A minibinder against a Flavobacteriaceae HMA domain-containing protein

A phenylalanine in a loop near the N-terminus was the most distinctive residue of the site on this target, an HMA domain-containing protein from Flavobacteriaceae. Beyond it lay strands bearing basic residues and isoleucines, and a loop rich in acidic side chains. All structures and effects described here were computed from models of the interface, and none was measured.

The target sequence was MISPFYHNRKRNIRIHILKTNINSKVAINTIKLLFKSHPGIIKWSVDLEDVDKVLRVETNQTLDKNDIIEQVSAKGIYCEELV

The starting design, a minibinder of 93 residues, was NNSADFLDFVKAGFAVLVRRGKRGEKEFLQEVKRRARELAKEYGGMVYIQVKRDGEFLDIQVEIIARDERLLREIYRRILESVLSKAREYLAQ

Modelled complex:
């Protein structure tokens, strides 16, 4: 069964799709606290069943991919551009 | 280097509901994701997939992101075809 197609345009929002090693409740809680305290983070989610533990983050236009990578990495969590 | 290439983007999504319980479910889902990323990258887009397990079903939720609507439509078509093809193979077991 296929749900209906839908379409949105997003303005002044950056989207970042990143590879990580987020694989524990401790790591998830660390990311949750980090992102909750950051005014430029709009929303995020992690695909824990993915071998790459893909992190999806929507941000305002002031945060680029390297900013996200630096902040997540500073917490001891592997993070890089998903190729 | 402007690695965050998607300021002002378009997105679209679909979901495919697949009955669980066939052999190789994990491998099936991994291959769905791998191929979708390959297809999106080919057209300069991105894809994000989440799978939710709801009773006897896999709810495969696909989000496609592109810089414009023309690319979005092409990526969407190709990824949908890939997911449906792989789902048919999985279900045929």

In the starting model, the binder's first strand paired backbone to backbone with the target's N-terminal stretch, while its A12 and Y76 rested against the phenylalanine, target F5. Its first helix and other strands reached across the target's sheet toward the acidic loop. Each step made one change to the template, meaning the best design up to that point.

The first step, E31A in the binder's first helix, had a positive predicted effect. Neither glutamate nor alanine kept a lasting contact with the target, but the neighboring binder residue Q30 gained hydrogen bonds to target D50 and the backbone of V51, and settled against V51. Removing a negative charge may have eased the approach of this helix to the acidic loop, although the contacts did not establish that. A31 entered the template.

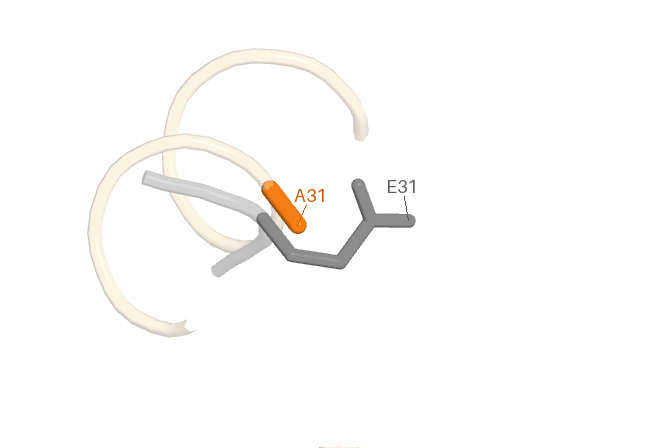
Binder change E31A, with no target residue near enough to draw; close-ups show the old side chain in gray, the new one in orange and target residues in blue. In every panel, a dashed line is a polar contact in that particular model; the text follows the consensus of the predictions, so the two can differ.

K33H, in the same helix, was disfavored by the calculation. The lysine had formed a salt bridge with target D47 and lain against D50. Histidine touched D47, E49 and D50, but offered D47 only a hydrogen bond, and the new hydrogen bonds of binder Q30 disappeared. A shorter, mostly neutral side chain probably suited this acidic patch less well, even with more neighbors. The template kept K33.

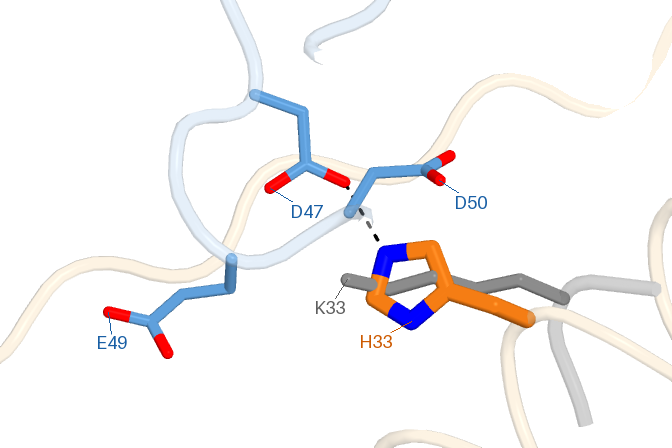
Binder change K33H beside target D47, E49 and D50.

For R37M, a helical turn farther on, the predicted effect was strongly negative. The arginine had made salt bridges with target D50 and D52 while leaning on L82. With methionine, the complex could not be modelled reliably. Methionine keeps a long, flexible chain but has no charge, which suggested that charge pairing here helped to position the whole binder. R37 stayed.

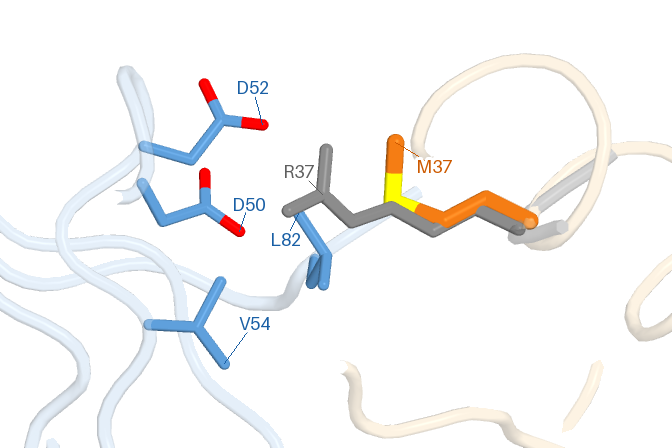
Binder change R37M with target D50, D52, V54 and L82.

The calculation disfavored R53S, in the binder's second strand. Arginine had reached target E49 through a salt bridge, whereas serine made no persistent contact. Binder Q30 again lost its hydrogen bonds, and binder M46 came away from target I15. The loss of a long, positive side chain beside the acidic loop was the likely cause, and the change was dropped.

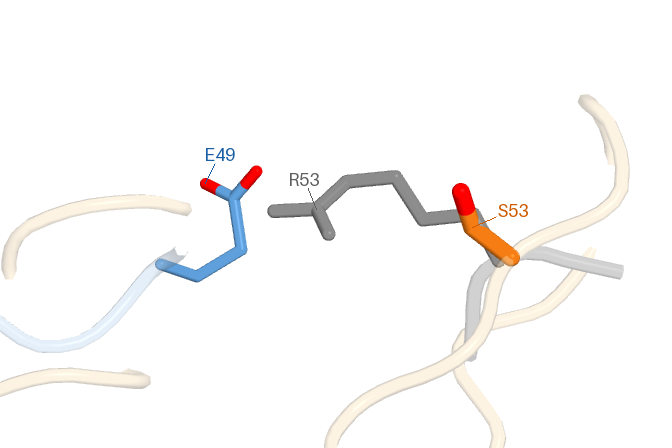
Binder change R53S near target E49.

E63Y, in the third strand, had a negative predicted effect. The glutamate had lain along target R56 and paired with its charge. Tyrosine met target F5 instead, while binder R37 lost its salt bridge to target D52 and binder Y48 its hydrogen bond to target S45. An aromatic contact apparently did not repay the loss of an acidic partner for R56, so E63 remained.

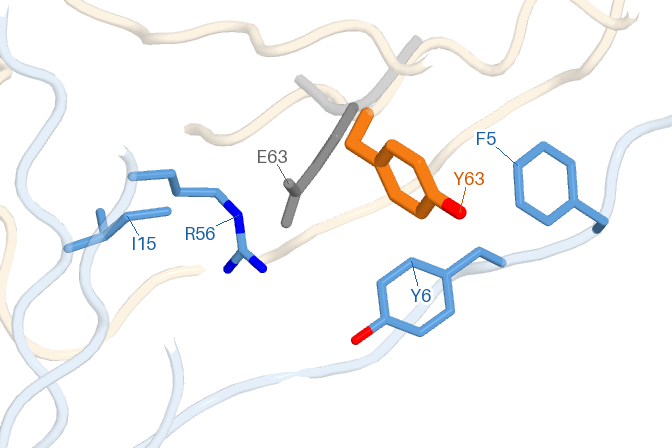
Binder change E63Y among target F5, Y6, I15 and R56.

The next step, F14Y in the first strand, was favored by the calculation. Both rings only grazed target S3, P4 and F5, and the added hydroxyl found no evident partner. Elsewhere, binder K11 came against target K10 and binder L80 against target I2, while binder F6 lost its backbone pairing with target I15 and binder D5 its packing against target H16. These mixed shifts gave no clear explanation. Y14 joined A31 in the template.

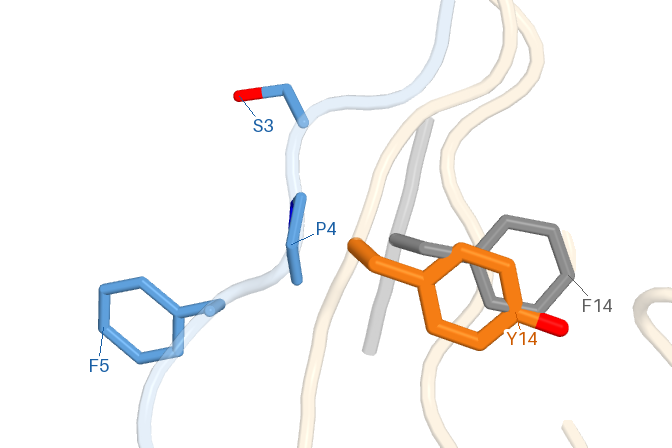
Binder change F14Y next to target S3, P4 and F5.

K33P was heavily disfavored, and no dependable arrangement of the complex emerged. Proline could not replace the lysine's salt bridge to target D47 or its reach toward D50. It also lacks the backbone NH that a helix needs for hydrogen bonding, so distortion of the helix may have added to the loss of charge. Lysine was again retained.

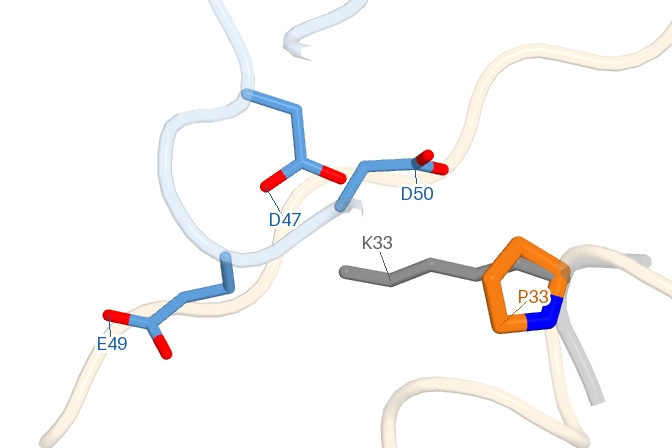
Binder change K33P with target D47, E49 and D50.

With A4P, in the binder's N-terminal loop, the predicted effect was neutral. Alanine had just brushed target I15 and K65, and proline held no regular contact, though binder N2 gained a backbone hydrogen bond to target E81. A loosely engaged loop position evidently had room for a rigid residue. The template was left alone.

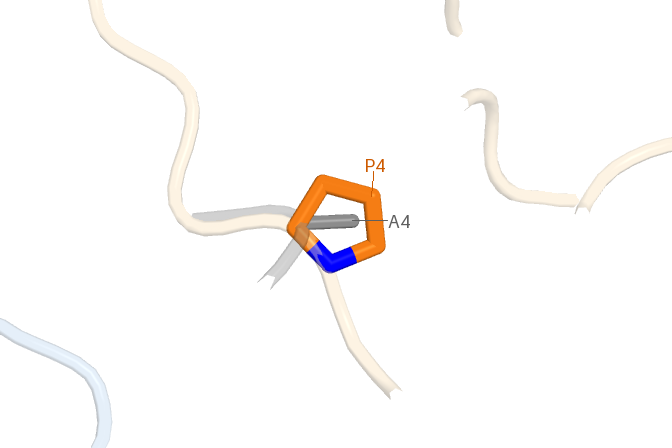
Binder change A4P, with no target residue within drawing range.

L7V, in the same loop, was neither favored nor disfavored. Leucine had touched target N12, R14 and Q61, and the shorter valine reached only R14. The extra contacts, made by a nonpolar side chain with polar neighbors, seemed to be worth little. L7 was kept.

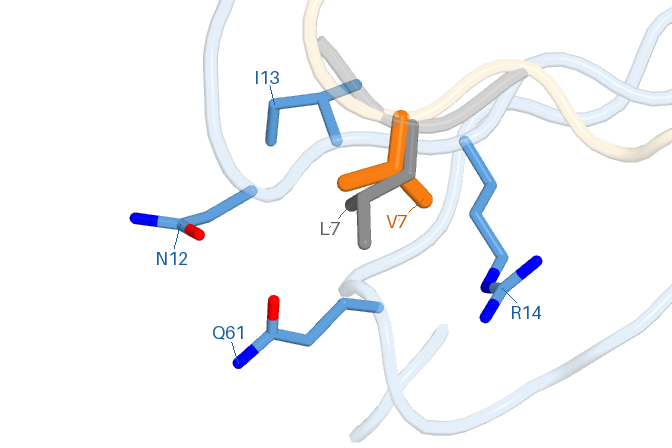
Binder change L7V among target N12, I13, R14 and Q61.

The predicted effect of D5E, also in this loop, was negative. Aspartate had formed a salt bridge with target R14, hydrogen-bonded to H16 and the backbone of K65, and nestled against R14, D64 and K65. Glutamate preserved only the salt bridge. The charge was the same, so the extra methylene probably carried the carboxylate out of a close polar fit. D5 remained in place.

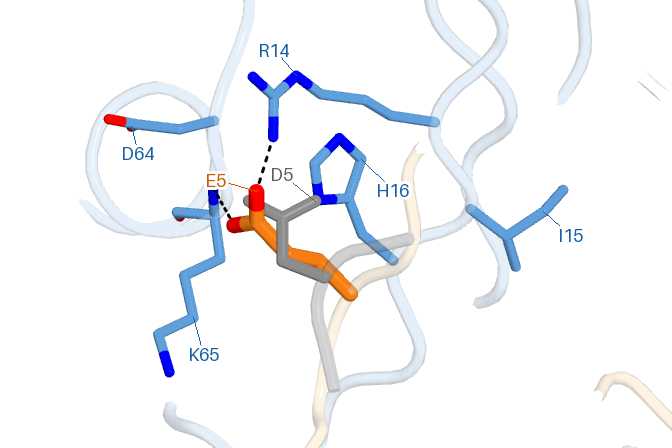
Binder change D5E with target R14, I15, H16, D64 and K65.

F9A, in the first strand, was strongly disfavored by the calculation. Phenylalanine had rested on target K10, I13 and I15 while its backbone paired with that of K10. Alanine made only glancing contact with R9 and K10 and lost the pairing, and binder D5 and M46 also gave up contacts. The side chain thus appeared both to cover a nonpolar patch and to hold the strands together. The change was discarded.

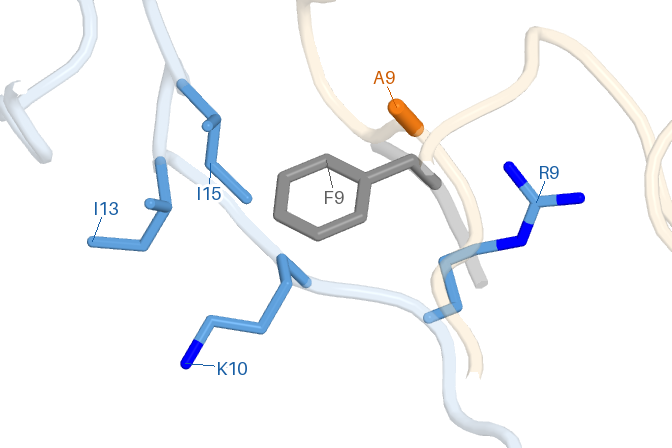
Binder change F9A against target R9, K10, I13 and I15.

A large negative effect was predicted for V47Y, in the second strand. Valine had scarcely reached target I17, yet with tyrosine the binder could not be placed with confidence. So faint a contact did not explain the result. Because side chains alternate along a strand, and binder M46 and Y48 both faced the target, the larger ring may have crowded the binder's own core. V47 was retained.

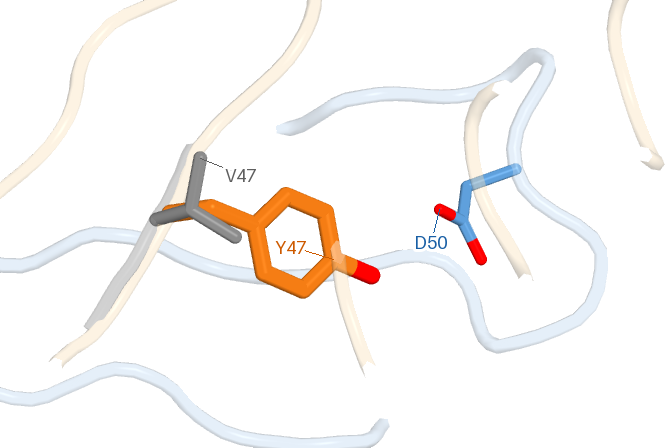
Binder change V47Y with target D50.

The calculation strongly disfavored F9W. Tryptophan kept the backbone pairing with target K10 and the packing against K10 and I15, but exchanged packing against I13 for a hydrogen bond to its backbone. Binder D5 lost contacts with target D64 and K65, and binder K11 parted from target K10. The bulkier ring may have unsettled its surroundings, although the contacts did not fully account for so large an effect. F9 stayed.

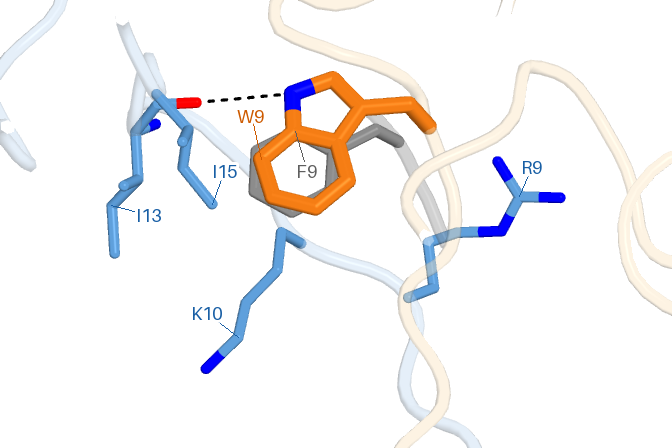
Binder change F9W beside target R9, K10, I13 and I15.

F9L made essentially no predicted difference. Leucine maintained the backbone pairing and covered target K10 and I15, though no longer I13. Taken with alanine and tryptophan, this suggested that the position needed a nonpolar side chain of moderate size, with no requirement for an aromatic ring. The template kept phenylalanine.

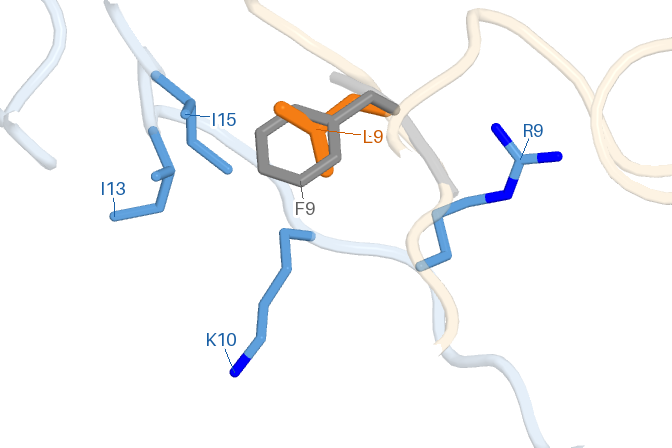
Binder change F9L with target R9, K10, I13 and I15.

R53K was likewise neutral in the calculation. The salt bridge to target E49 faded to a marginal contact, and among shifts elsewhere binder D8 gained a salt bridge to target R11. Since lysine was tolerated and serine was not, a positive charge near E49 may have mattered more than a fixed pairing, or the new bridge may have compensated. R53 was kept.

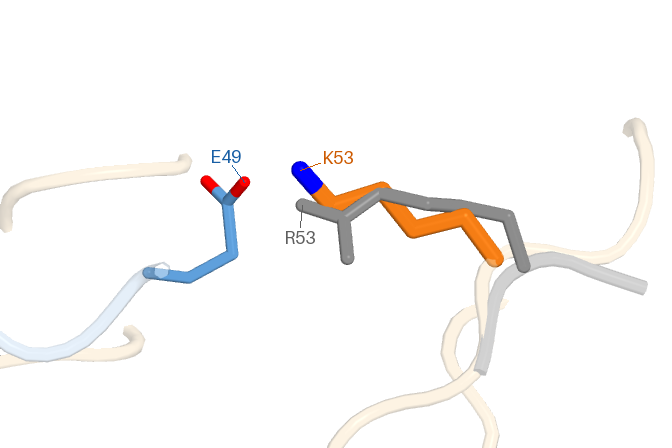
Binder change R53K near target E49.

For K11W, in the first strand, the predicted effect was positive. Lysine had touched target K10 and sat close to the like charge of R56. Tryptophan preserved the backbone pairing with target N8 and lay against both Y6 and K10. Binder D8 gained a salt bridge to target R11, binder Y14 met target F5 and binder E63 closed against target R56, while binder V10 left target R9. Relief of repulsion and added aromatic packing were both plausible causes, and this step could not separate them. W11 was carried into the template.

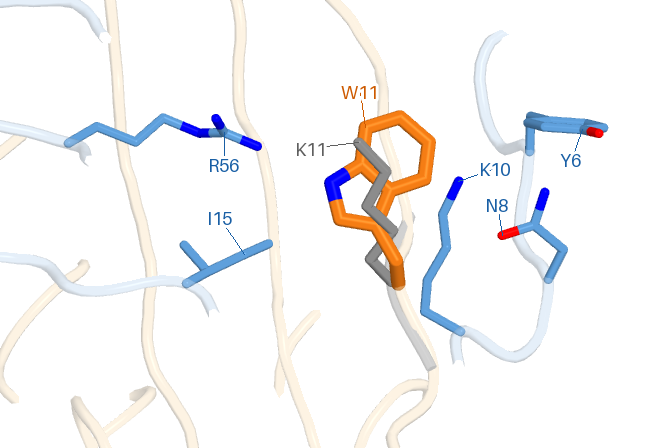
Binder change K11W among target Y6, N8, K10, I15 and R56.

A15P, farther along that strand, was disfavored. Neither the template's alanine nor the proline held a consistent contact with the target, but the binder shifted. Its L7 lost backbone pairing with target N12, and its D8 traded salt bridges to target R9 and R11 for a hydrogen bond to the backbone of target I15. Proline's restricted backbone probably disturbed the strand, with consequences well beyond its own position. A15 was retained.

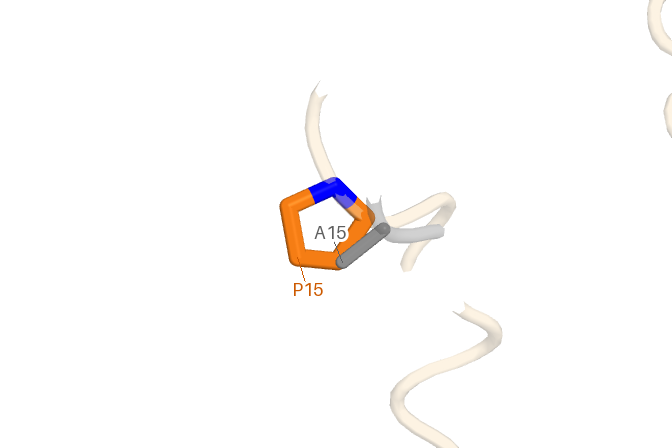
Binder change A15P, with no target residue close enough to show.

The best design overall combined E31A, F14Y and K11W. The calculation favored it over the starting design by a wide margin, and its interface was modelled with confidence.

The final sequence was NNSADFLDFVWAGYAVLVRRGKRGEKEFLQAVKRRARELAKEYGGMVYIQVKRDGEFLDIQVEIIARDERLLREIYRRILESVLSKAREYLAQ

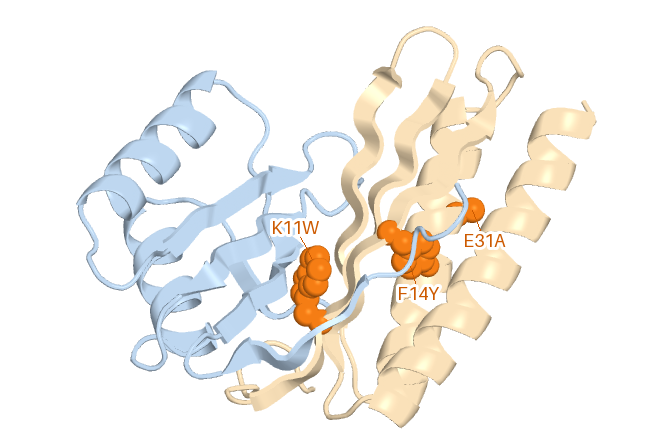
The whole final complex, with the target in pale blue, the binder in pale orange and the side chains that differ from the start as orange spheres.

For this target, the predictions favored a binder strand whose backbone paired with target Y6, N8 and K10. They called for a medium-sized nonpolar residue, phenylalanine or leucine, at binder position 9 over target I15, and preferred tryptophan to lysine at position 11, beside target Y6 and K10. Tyrosine was preferred at position 14, which in the final model surrounded target F5 together with binder A12, L72 and Y76. Binder M46, Y48 and I65 covered target I15 and I17, though these positions were never varied.

Around this center, the predictions favored complementary charge: lysine at binder position 33 for target D47, arginine at 37 for D52, arginine or lysine at 53 near E49, and glutamate at 63 for R56. Alanine was preferred to glutamate at binder position 31, and aspartate to glutamate at 5, although D5 was not among the final model's contacts. Binder positions 4 and 7 tolerated the changes tried. The features to avoid, by these predictions, were loss of those paired charges, too small or too large a side chain at position 9, a bulky ring at 47, and proline within the first helix or the pairing strand.